The target is the molybdopterin synthase catalytic subunit from bacteria.

Target sequence: MTSGMGAAVYFSGVVRGSEDAQPISAIEYECFRPMAEHQFHQLFDELERRWPVESVRLVHRIGVVQVNEQSLWVEVVAPHRGEAFVACQWLIDEMKRVVPIWKKPQP

Starting binder sequence: MRERLDLRLRGDDGDVVEVEIPEELLQPGSDEVSVYFARRDRSGRLRALTRDEAERVRAAAAERLRDTGIRVVVPAPPRRRR

The two are predicted to dock like this:
């Protein structure tokens, strides 16, 4: 964490036991890496324009992730908790909308 | 049980770059973990890891995760075209 920052917000995305109302045992994540990299950099640029974010870390598993295991971890650091929470939520929502990480649910 | 991966290295601008991967994301079954990182630099811009920084993080992660079968991917910014 950097000096002078008052908030760090963490999010953990966990694979649930159902997808589209169907029971599953796991999700296989696939990624079109060149576009995912591009989209994340665009999202980080927008994050900077919207909030005084000091740092962002986002870690996503690729391959098979079992039910109840974490697939996503995000840290957002900012001066105050309000902007940290809002930025973190915005980033996750936008990532799910535009970044080409696809889910293949496994029965 | 594997401890979290916590990598600290000197960045290209002399500041410490610290990359953390919680142990929960280093579990069997997946073969890759993608890490995206940016921090505000002295100019006030939120800056992604440079290509050199990303390569150092990837190398350090590979050393620590030797024999696990898990690969850490640290994407670098695309090269700018002129």
């Amino acid at each position: 964490m950097t000096s002078g920052m008052g908030a760090a917000v963490y999010f953990s995305g966990v694979v649930r036991g159902s997808e589209d109302a169907q029971p599953i045992s796991a999700i296989e994540y696939e990624c079109f890496r060149p576009m995912a990299e591009h989209q994340f950099h665009q999202l980080f640029d927008e994050l900077e324009r919207r909030w005084p974010v000091e740092s962002v870390r986002l870690v996503h598993r690729i391959g098979v992730v079992q039910v109840n295991e974490q697939s996503l971890w995000v840290e957002v650091v900012a001066p105050h908790r309000g902007e940290a929470f809002v930025a973190c939520q915005w980033l996750i929502d936008e990532m799910k909308r535009v970044v080409p990480i696809w889910k293949k649910p496994q029965p | 049980m594997r401890e979290r991966l916590d990598l600290r290295l000197r960045g290209d601008d002399g500041d410490v770059v610290e990359v953390e991967i919680p142990e929960e994301l280093l579990q069997p079954g997946s073969d890759e973990v993608s890490v995206y990182f940016a921090r505000r630099d002295r100019s006030g811009r939120l800056r992604a890891l440079t290509r050199d920084e990303a390569e150092r993080v990837r190398a350090a992660a590979a050393e620590r995760l030797r024999d696990t079968g898990i690969r850490v991917v640290v994407p670098a910014p695309p090269r700018r075209r002129r």

All structures and effects described here come from a prediction model rather than from measurement, and real binding may differ.

The first round mutates the starting binder, which serves as the template until a variant improves on it. R39Q replaces an arginine resting against target Ser55, and G44I a glycine that grazes target Glu48. Carrying both, the binder is predicted to bind far worse. No reliable complex emerges, so the contacts cannot show which mutation is responsible.

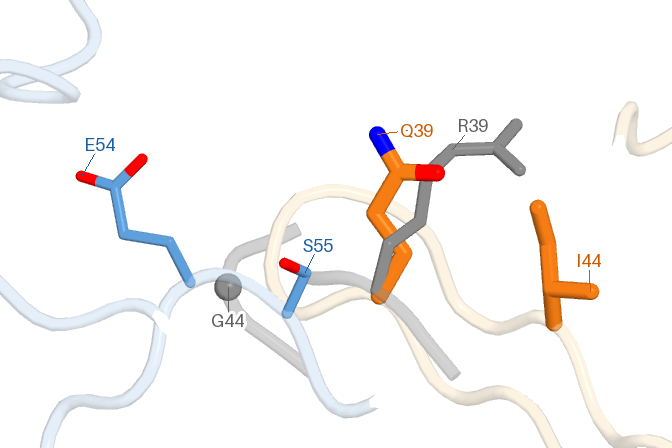
R39Q and G44I near target Glu54 and Ser55, with old side chains in gray, new ones in orange and target residues in blue. Throughout, dashed lines are the polar contacts of just the one model drawn; only those that persist from model to model count as bonds in the text.

P77E alters a loop proline that lies against target His41. By the model's reckoning, the variant is about as good a binder as the template. The glutamate hardly reaches His41, suggesting that this contact contributes little.

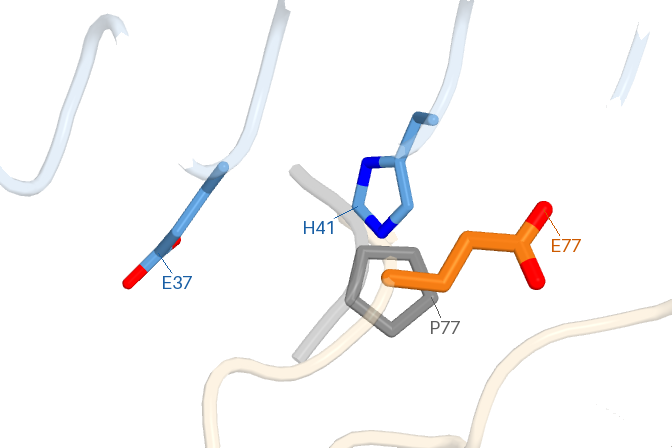
P77E beside target Glu37 and His41.

R40Y falls in the binder's third strand, where Arg40 leans on target Glu54 and pairs with its backbone. The model estimates that the mutation greatly diminishes binding, and it cannot place the binder with confidence. A rigid, neutral ring probably suits this acidic neighbor less than a flexible, positive side chain.

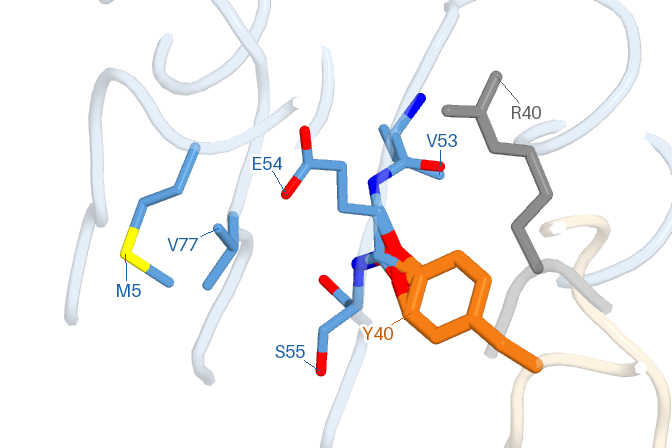
R40Y near target Val53, Glu54 and Ser55.

The next round combines E18D and P75A. Binder Glu18 makes a backbone hydrogen bond to target Arg57, while Pro75 touches target Glu37. Following these mutations, the binder is expected to bind more strongly, and it becomes the template. Both contacts persist, and the shorter Asp18 adds a salt bridge to Arg57. That may help, although the alanine could equally be responsible.

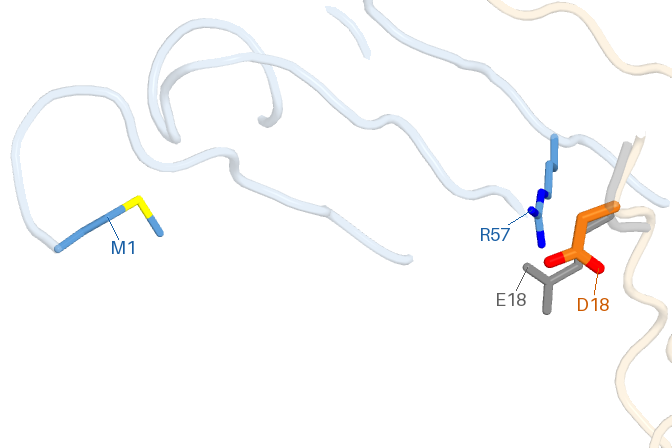
E18D with target Met1 and Arg57.

E32W replaces a third-strand glutamate that forms a salt bridge with target Arg33, and both packs and shares backbone hydrogen bonds with target Ile62. For this binder, the mutation is predicted to hinder binding severely. Tryptophan keeps the Ile62 contacts but cannot pair with the arginine, and the binder also loses its links from Gln27 to target Arg61 and from Val35 to target Val59. Charge appears more useful here than bulk.

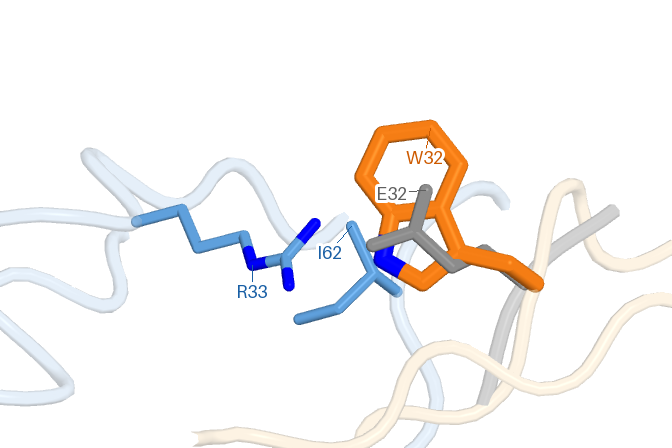
E32W with target Arg33 and Ile62.

V35I and Y36Q change neighbors in the same strand. Binder Val35 sits on target Val59, while Tyr36 covers target Glu37, Phe40, Phe44 and Leu58 and pairs with the Leu58 backbone. With both mutations, modelled binding is far worse than the template's. The binding pose becomes uncertain, and this round alone cannot separate the two effects.

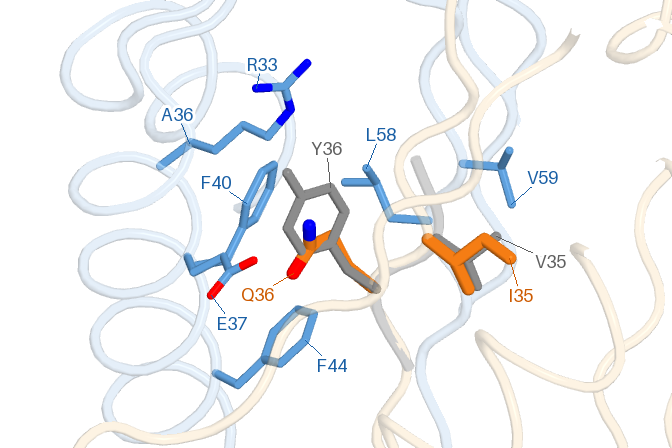
V35I and Y36Q among target Phe40, Phe44, Leu58 and Val59.

L46A shortens a leucine that touches target Glu48 and Val53 and makes a backbone hydrogen bond to Glu48, while V73E puts a charge on a residue lying against target Arg33. The model rates this variant a much weaker binder and finds no dependable pose. Lost nonpolar packing at either site could be the cause.

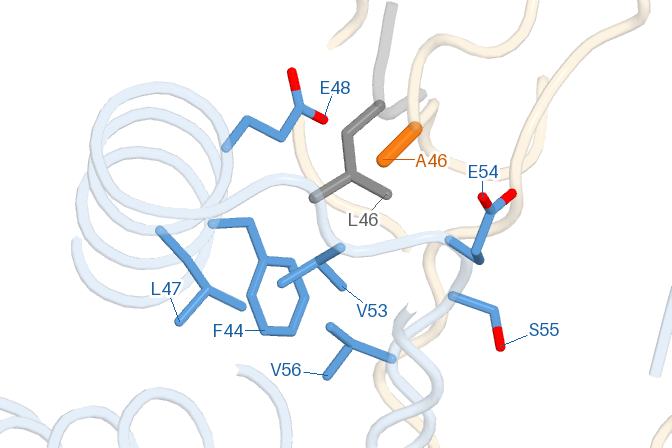
L46A near target Phe44, Glu48 and Val53.

E32F and S34G come next. Binder Glu32 holds the salt bridge to target Arg33, and Ser34 hydrogen-bonds to that arginine and to the backbone of target His60. The pair is estimated to diminish binding sharply, leaving no well-defined complex. Two polar partners of Arg33 disappear together, and glycine may also loosen the strand.

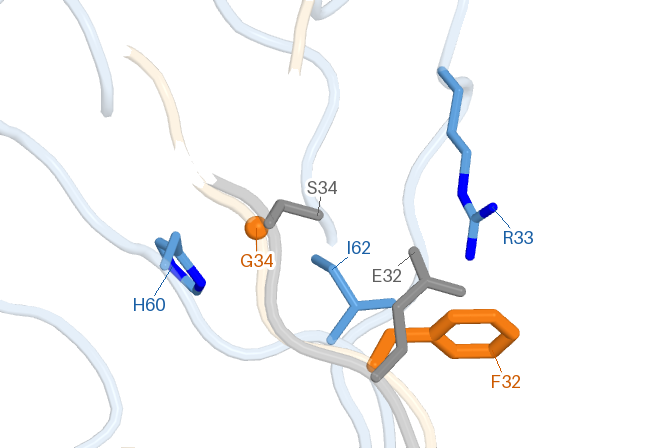
E32F and S34G with target Arg33, His60 and Ile62.

V33W enlarges a valine that only brushes target Val59, His60 and Arg61, and L46Y enlarges the leucine on target Glu48 and Val53. Afterwards, the binder is expected to bind far more weakly. The model cannot settle on a pose, perhaps because one or both rings crowd the interface.

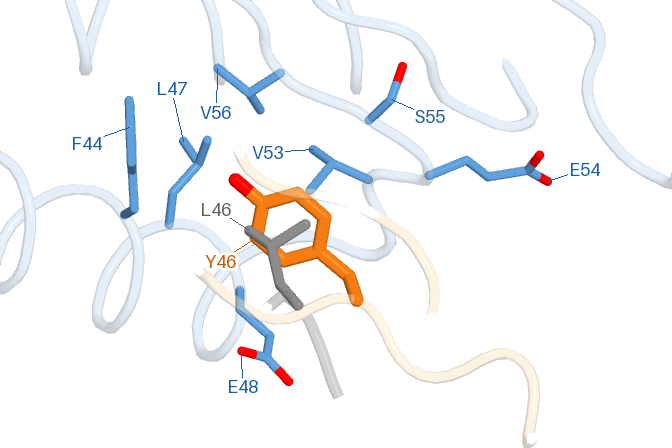
L46Y near target Phe44, Glu48 and Val53.

Y36Q now appears alone, replacing the tyrosine that spans target Glu37, Phe40, Phe44 and Leu58. It is predicted to be roughly binding-neutral, and the template stays. Glutamine gives up Glu37 but retains the three hydrophobic contacts and the backbone pairing, so a ring seems dispensable. The earlier double mutant's loss therefore points to V35I, alone or in combination.

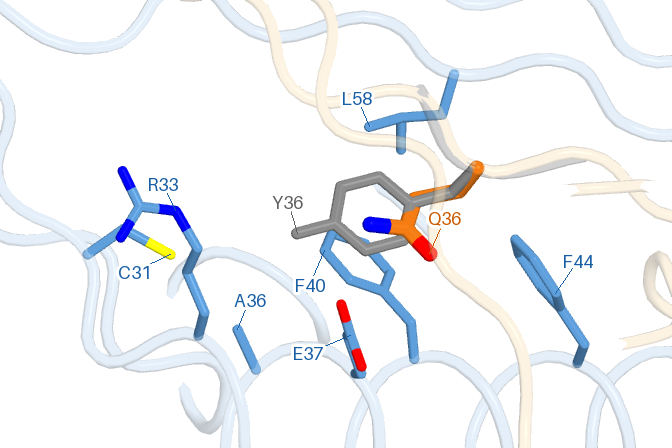
Y36Q facing target Glu37, Phe40, Phe44 and Leu58.

Y36W changes that tyrosine again, together with D31Y at a loop aspartate just within reach of target Ile62 and Gly63. Carrying these, the binder is predicted to bind far worse than the template. Trp36 additionally reaches target Ala36, and Tyr31 settles on target Arg61, but binder Gln27 and Ser30 lose their hydrogen bonds to that arginine. Disturbance of this loop may outweigh the extra packing, though neither mutation is tested separately.

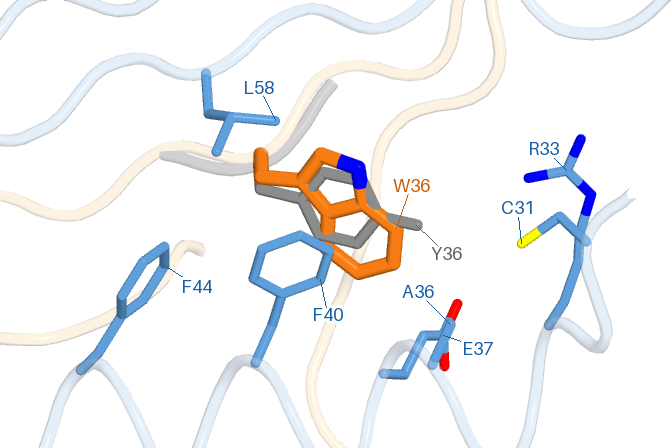
Y36W facing target Ala36, Glu37, Phe40, Phe44 and Leu58.

G11A adds a methyl group in the first strand, at a position with no lasting target contact. By the model's reckoning, the variant binds about as well as the template. Alanine also stays clear of the target. The salt bridge from binder Asp18 to target Arg57 disappears without evident cost, which argues against its being essential.

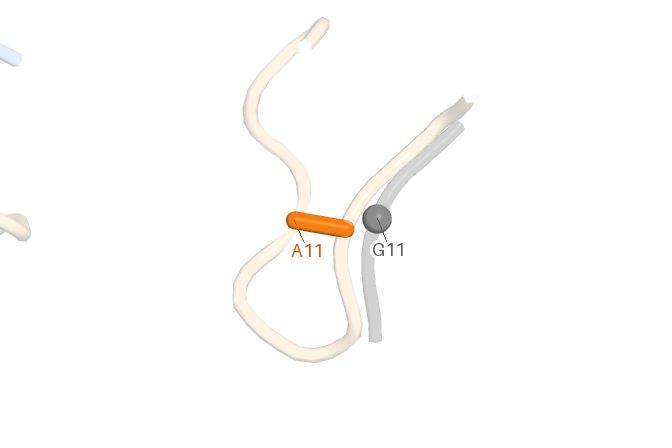
G11A, with no target residue close enough to be drawn.

Y36V puts a small, branched side chain in place of the tyrosine on target Glu37, Phe40, Phe44 and Leu58. The model estimates that this diminishes binding. Valine keeps the same partners as the tolerated glutamine, so the contacts alone do not explain the difference. Its shorter reach may fill the patch less well.

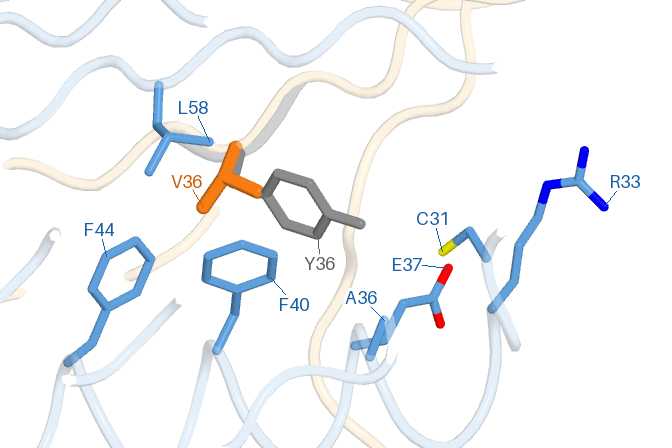
Y36V facing target Phe40, Phe44 and Leu58.

S30T modifies a loop serine that hydrogen-bonds to target Arg61, touches Gly63 and pairs with the backbone of Val64. Following the mutation, the binder is expected to bind more strongly, and this variant becomes the template. Threonine keeps the hydrogen bond and now packs against Arg61, while binder Val33 closes onto target Val59. The added methyl group plausibly improves the fit enough to offset losing the Gly63 and Val64 contacts, along with those from binder Leu25 to target Leu72 and binder Gln27 to target Arg61.

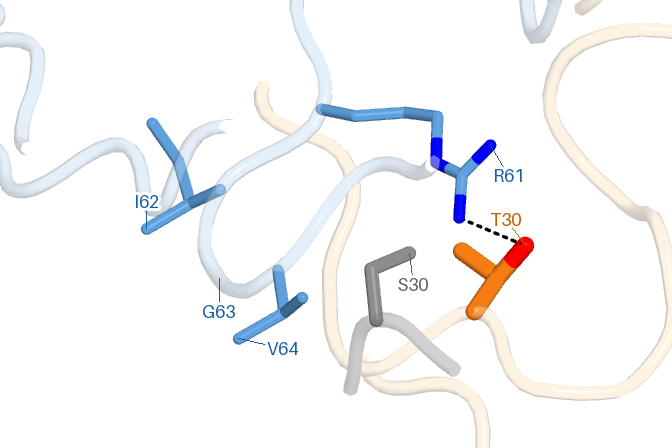
S30T with target Arg61, Ile62, Gly63 and Val64.

L5I alters a first-strand leucine without a steady target partner, and F37Q a phenylalanine lying on target Arg57. Together they are predicted to help binding, and both enter the template. Ile5 remains out of contact, while Gln37 still rests on Arg57. Binder Asp18 loses its salt bridge, but Glu20 no longer sits close to the like-charged target Glu75. That relief, or a polar amide beside the arginine, may explain the gain, though neither mutation can be credited alone.

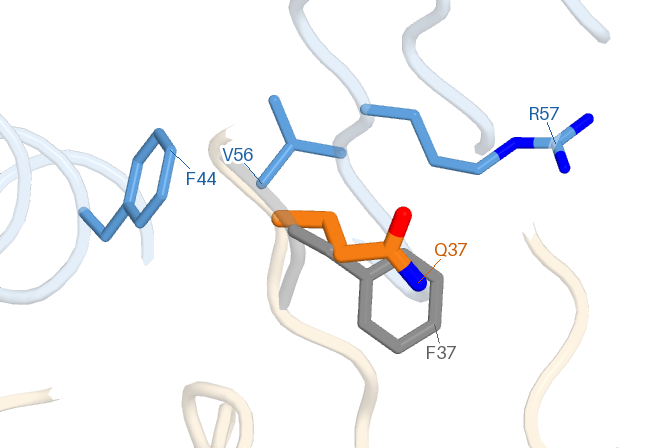
F37Q with target Phe44, Val56 and Arg57.

Q27M changes a loop glutamine that skims target Glu69, and L46M the leucine on target Glu48 and Val53. With both, modelled binding resembles the template's, so neither is kept. Met27 packs against Glu69, and Met46 preserves the leucine's contacts, as might be expected of a flexible nonpolar side chain of similar size.

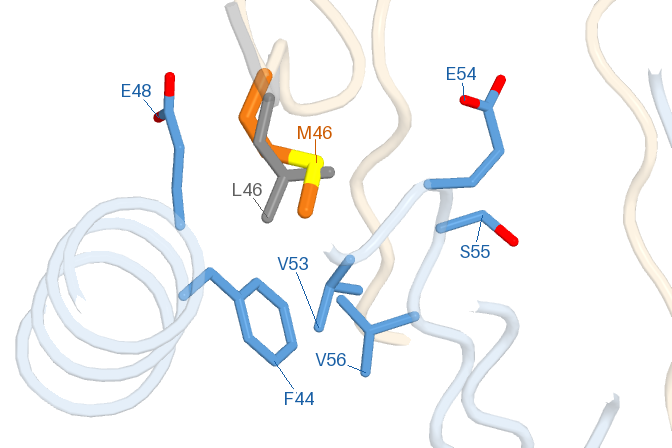
L46M near target Phe44, Glu48 and Val53.

L7V, in the first strand, and D52S, in the helix, affect binder residues with no persistent target contact. The model rates the variant about equal to the template. Neither new residue engages the target, and the return of the salt bridge from binder Asp18 to target Arg57 brings no clear benefit.

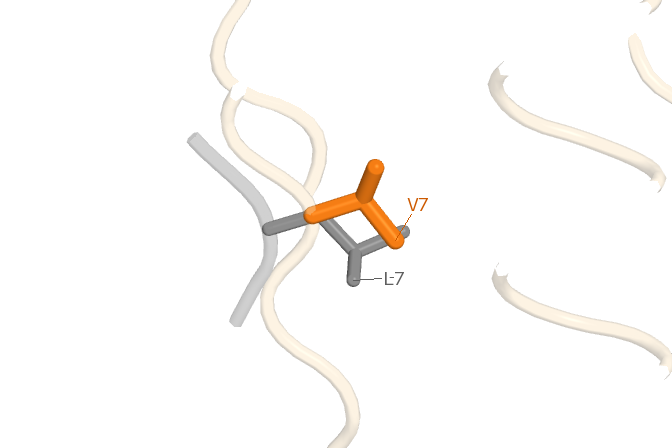
L7V, with no target residue near enough to be shown.

R40F and R45T remove two arginines. In the current template, Arg40 forms a salt bridge with target Glu54 and a hydrogen bond to the backbone of target Val53, while Arg45 pairs with target Glu48. The mutations are estimated to diminish binding. Phe40 keeps its packing and backbone pairing with Glu54, and Thr45 touches Glu48, but both salt bridges go, as do the hydrogen bonds to Val53 and from binder Leu46 to Glu48. As with R40Y, this acidic region seems to prefer positive charge.

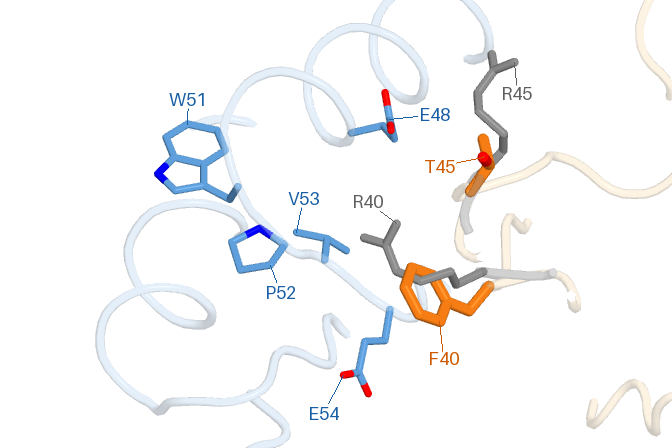
R40F and R45T with target Glu48, Val53 and Glu54.

A54R changes a helix alanine with no regular target contact, and P77L the proline on target His41. Following both, the binder is expected to bind about as strongly as before, and the template is retained. Arg54 finds no partner, while Leu77 spreads over target Glu37, Phe40, His41 and Phe44. As with P77E, changing the extent of contact here seems to matter little.

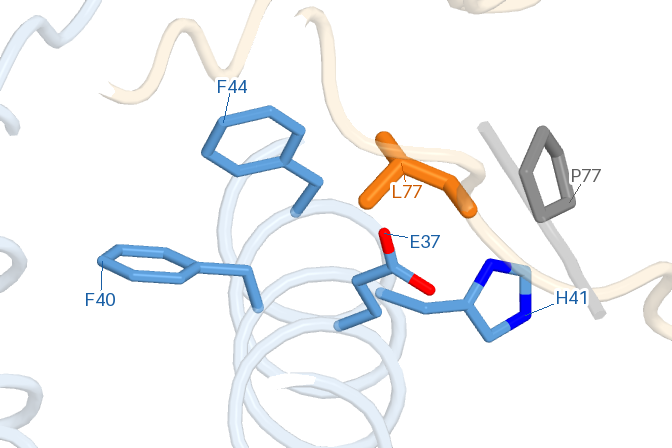
P77L against target Glu37, Phe40, His41 and Phe44.

The best design overall carries L5I, E18D, S30T, F37Q and P75A. It is predicted to bind far better than the starting binder, with a confidently modelled interface.

Final binder sequence: MRERIDLRLRGDDGDVVDVEIPEELLQPGTDEVSVYQARRDRSGRLRALTRDEAERVRAAAAERLRDTGIRVVVAAPPRRRR

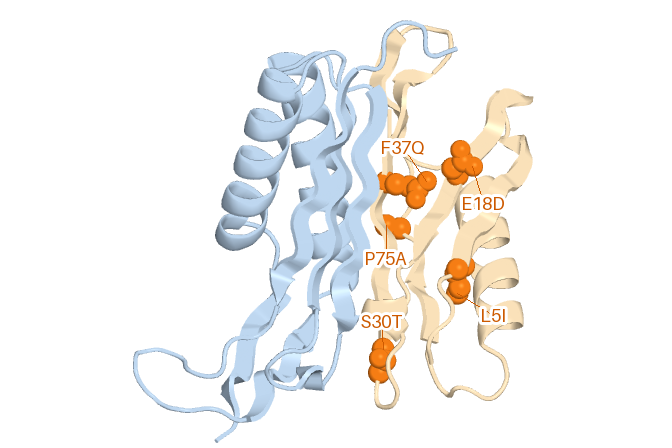
The final complex, with the target in pale blue, the binder in pale orange and side chains that differ from the start as orange spheres.

The predictions favor a binder whose third strand extends the target's sheet, with binder positions 32, 34, 36, 38 and 40 pairing with the backbones of target Ile62, His60, Leu58, Val56 and Glu54. Complementary charges flank this pairing: binder Glu32 meets target Arg33 at one end, and binder Arg40 and Arg45 meet target Glu54 and Glu48 at the other. Between them, position 36 needs enough reach to cover target Phe40, Phe44 and Leu58, which tyrosine and glutamine appear to supply better than valine.

Around this core, the model favors threonine at binder position 30 against target Arg61 and accommodates glutamine at 37, with acids at 18 and 20, around target Arg57. Valine at 33 and 35 and leucine or methionine at 46 are the safest nonpolar choices, while position 77 is permissive. The changes to avoid are aromatic replacements for the charged residues at 32 and 40 and, less certainly because they come only in pairs, added bulk at 31, 33 or 35 and large size changes at 46.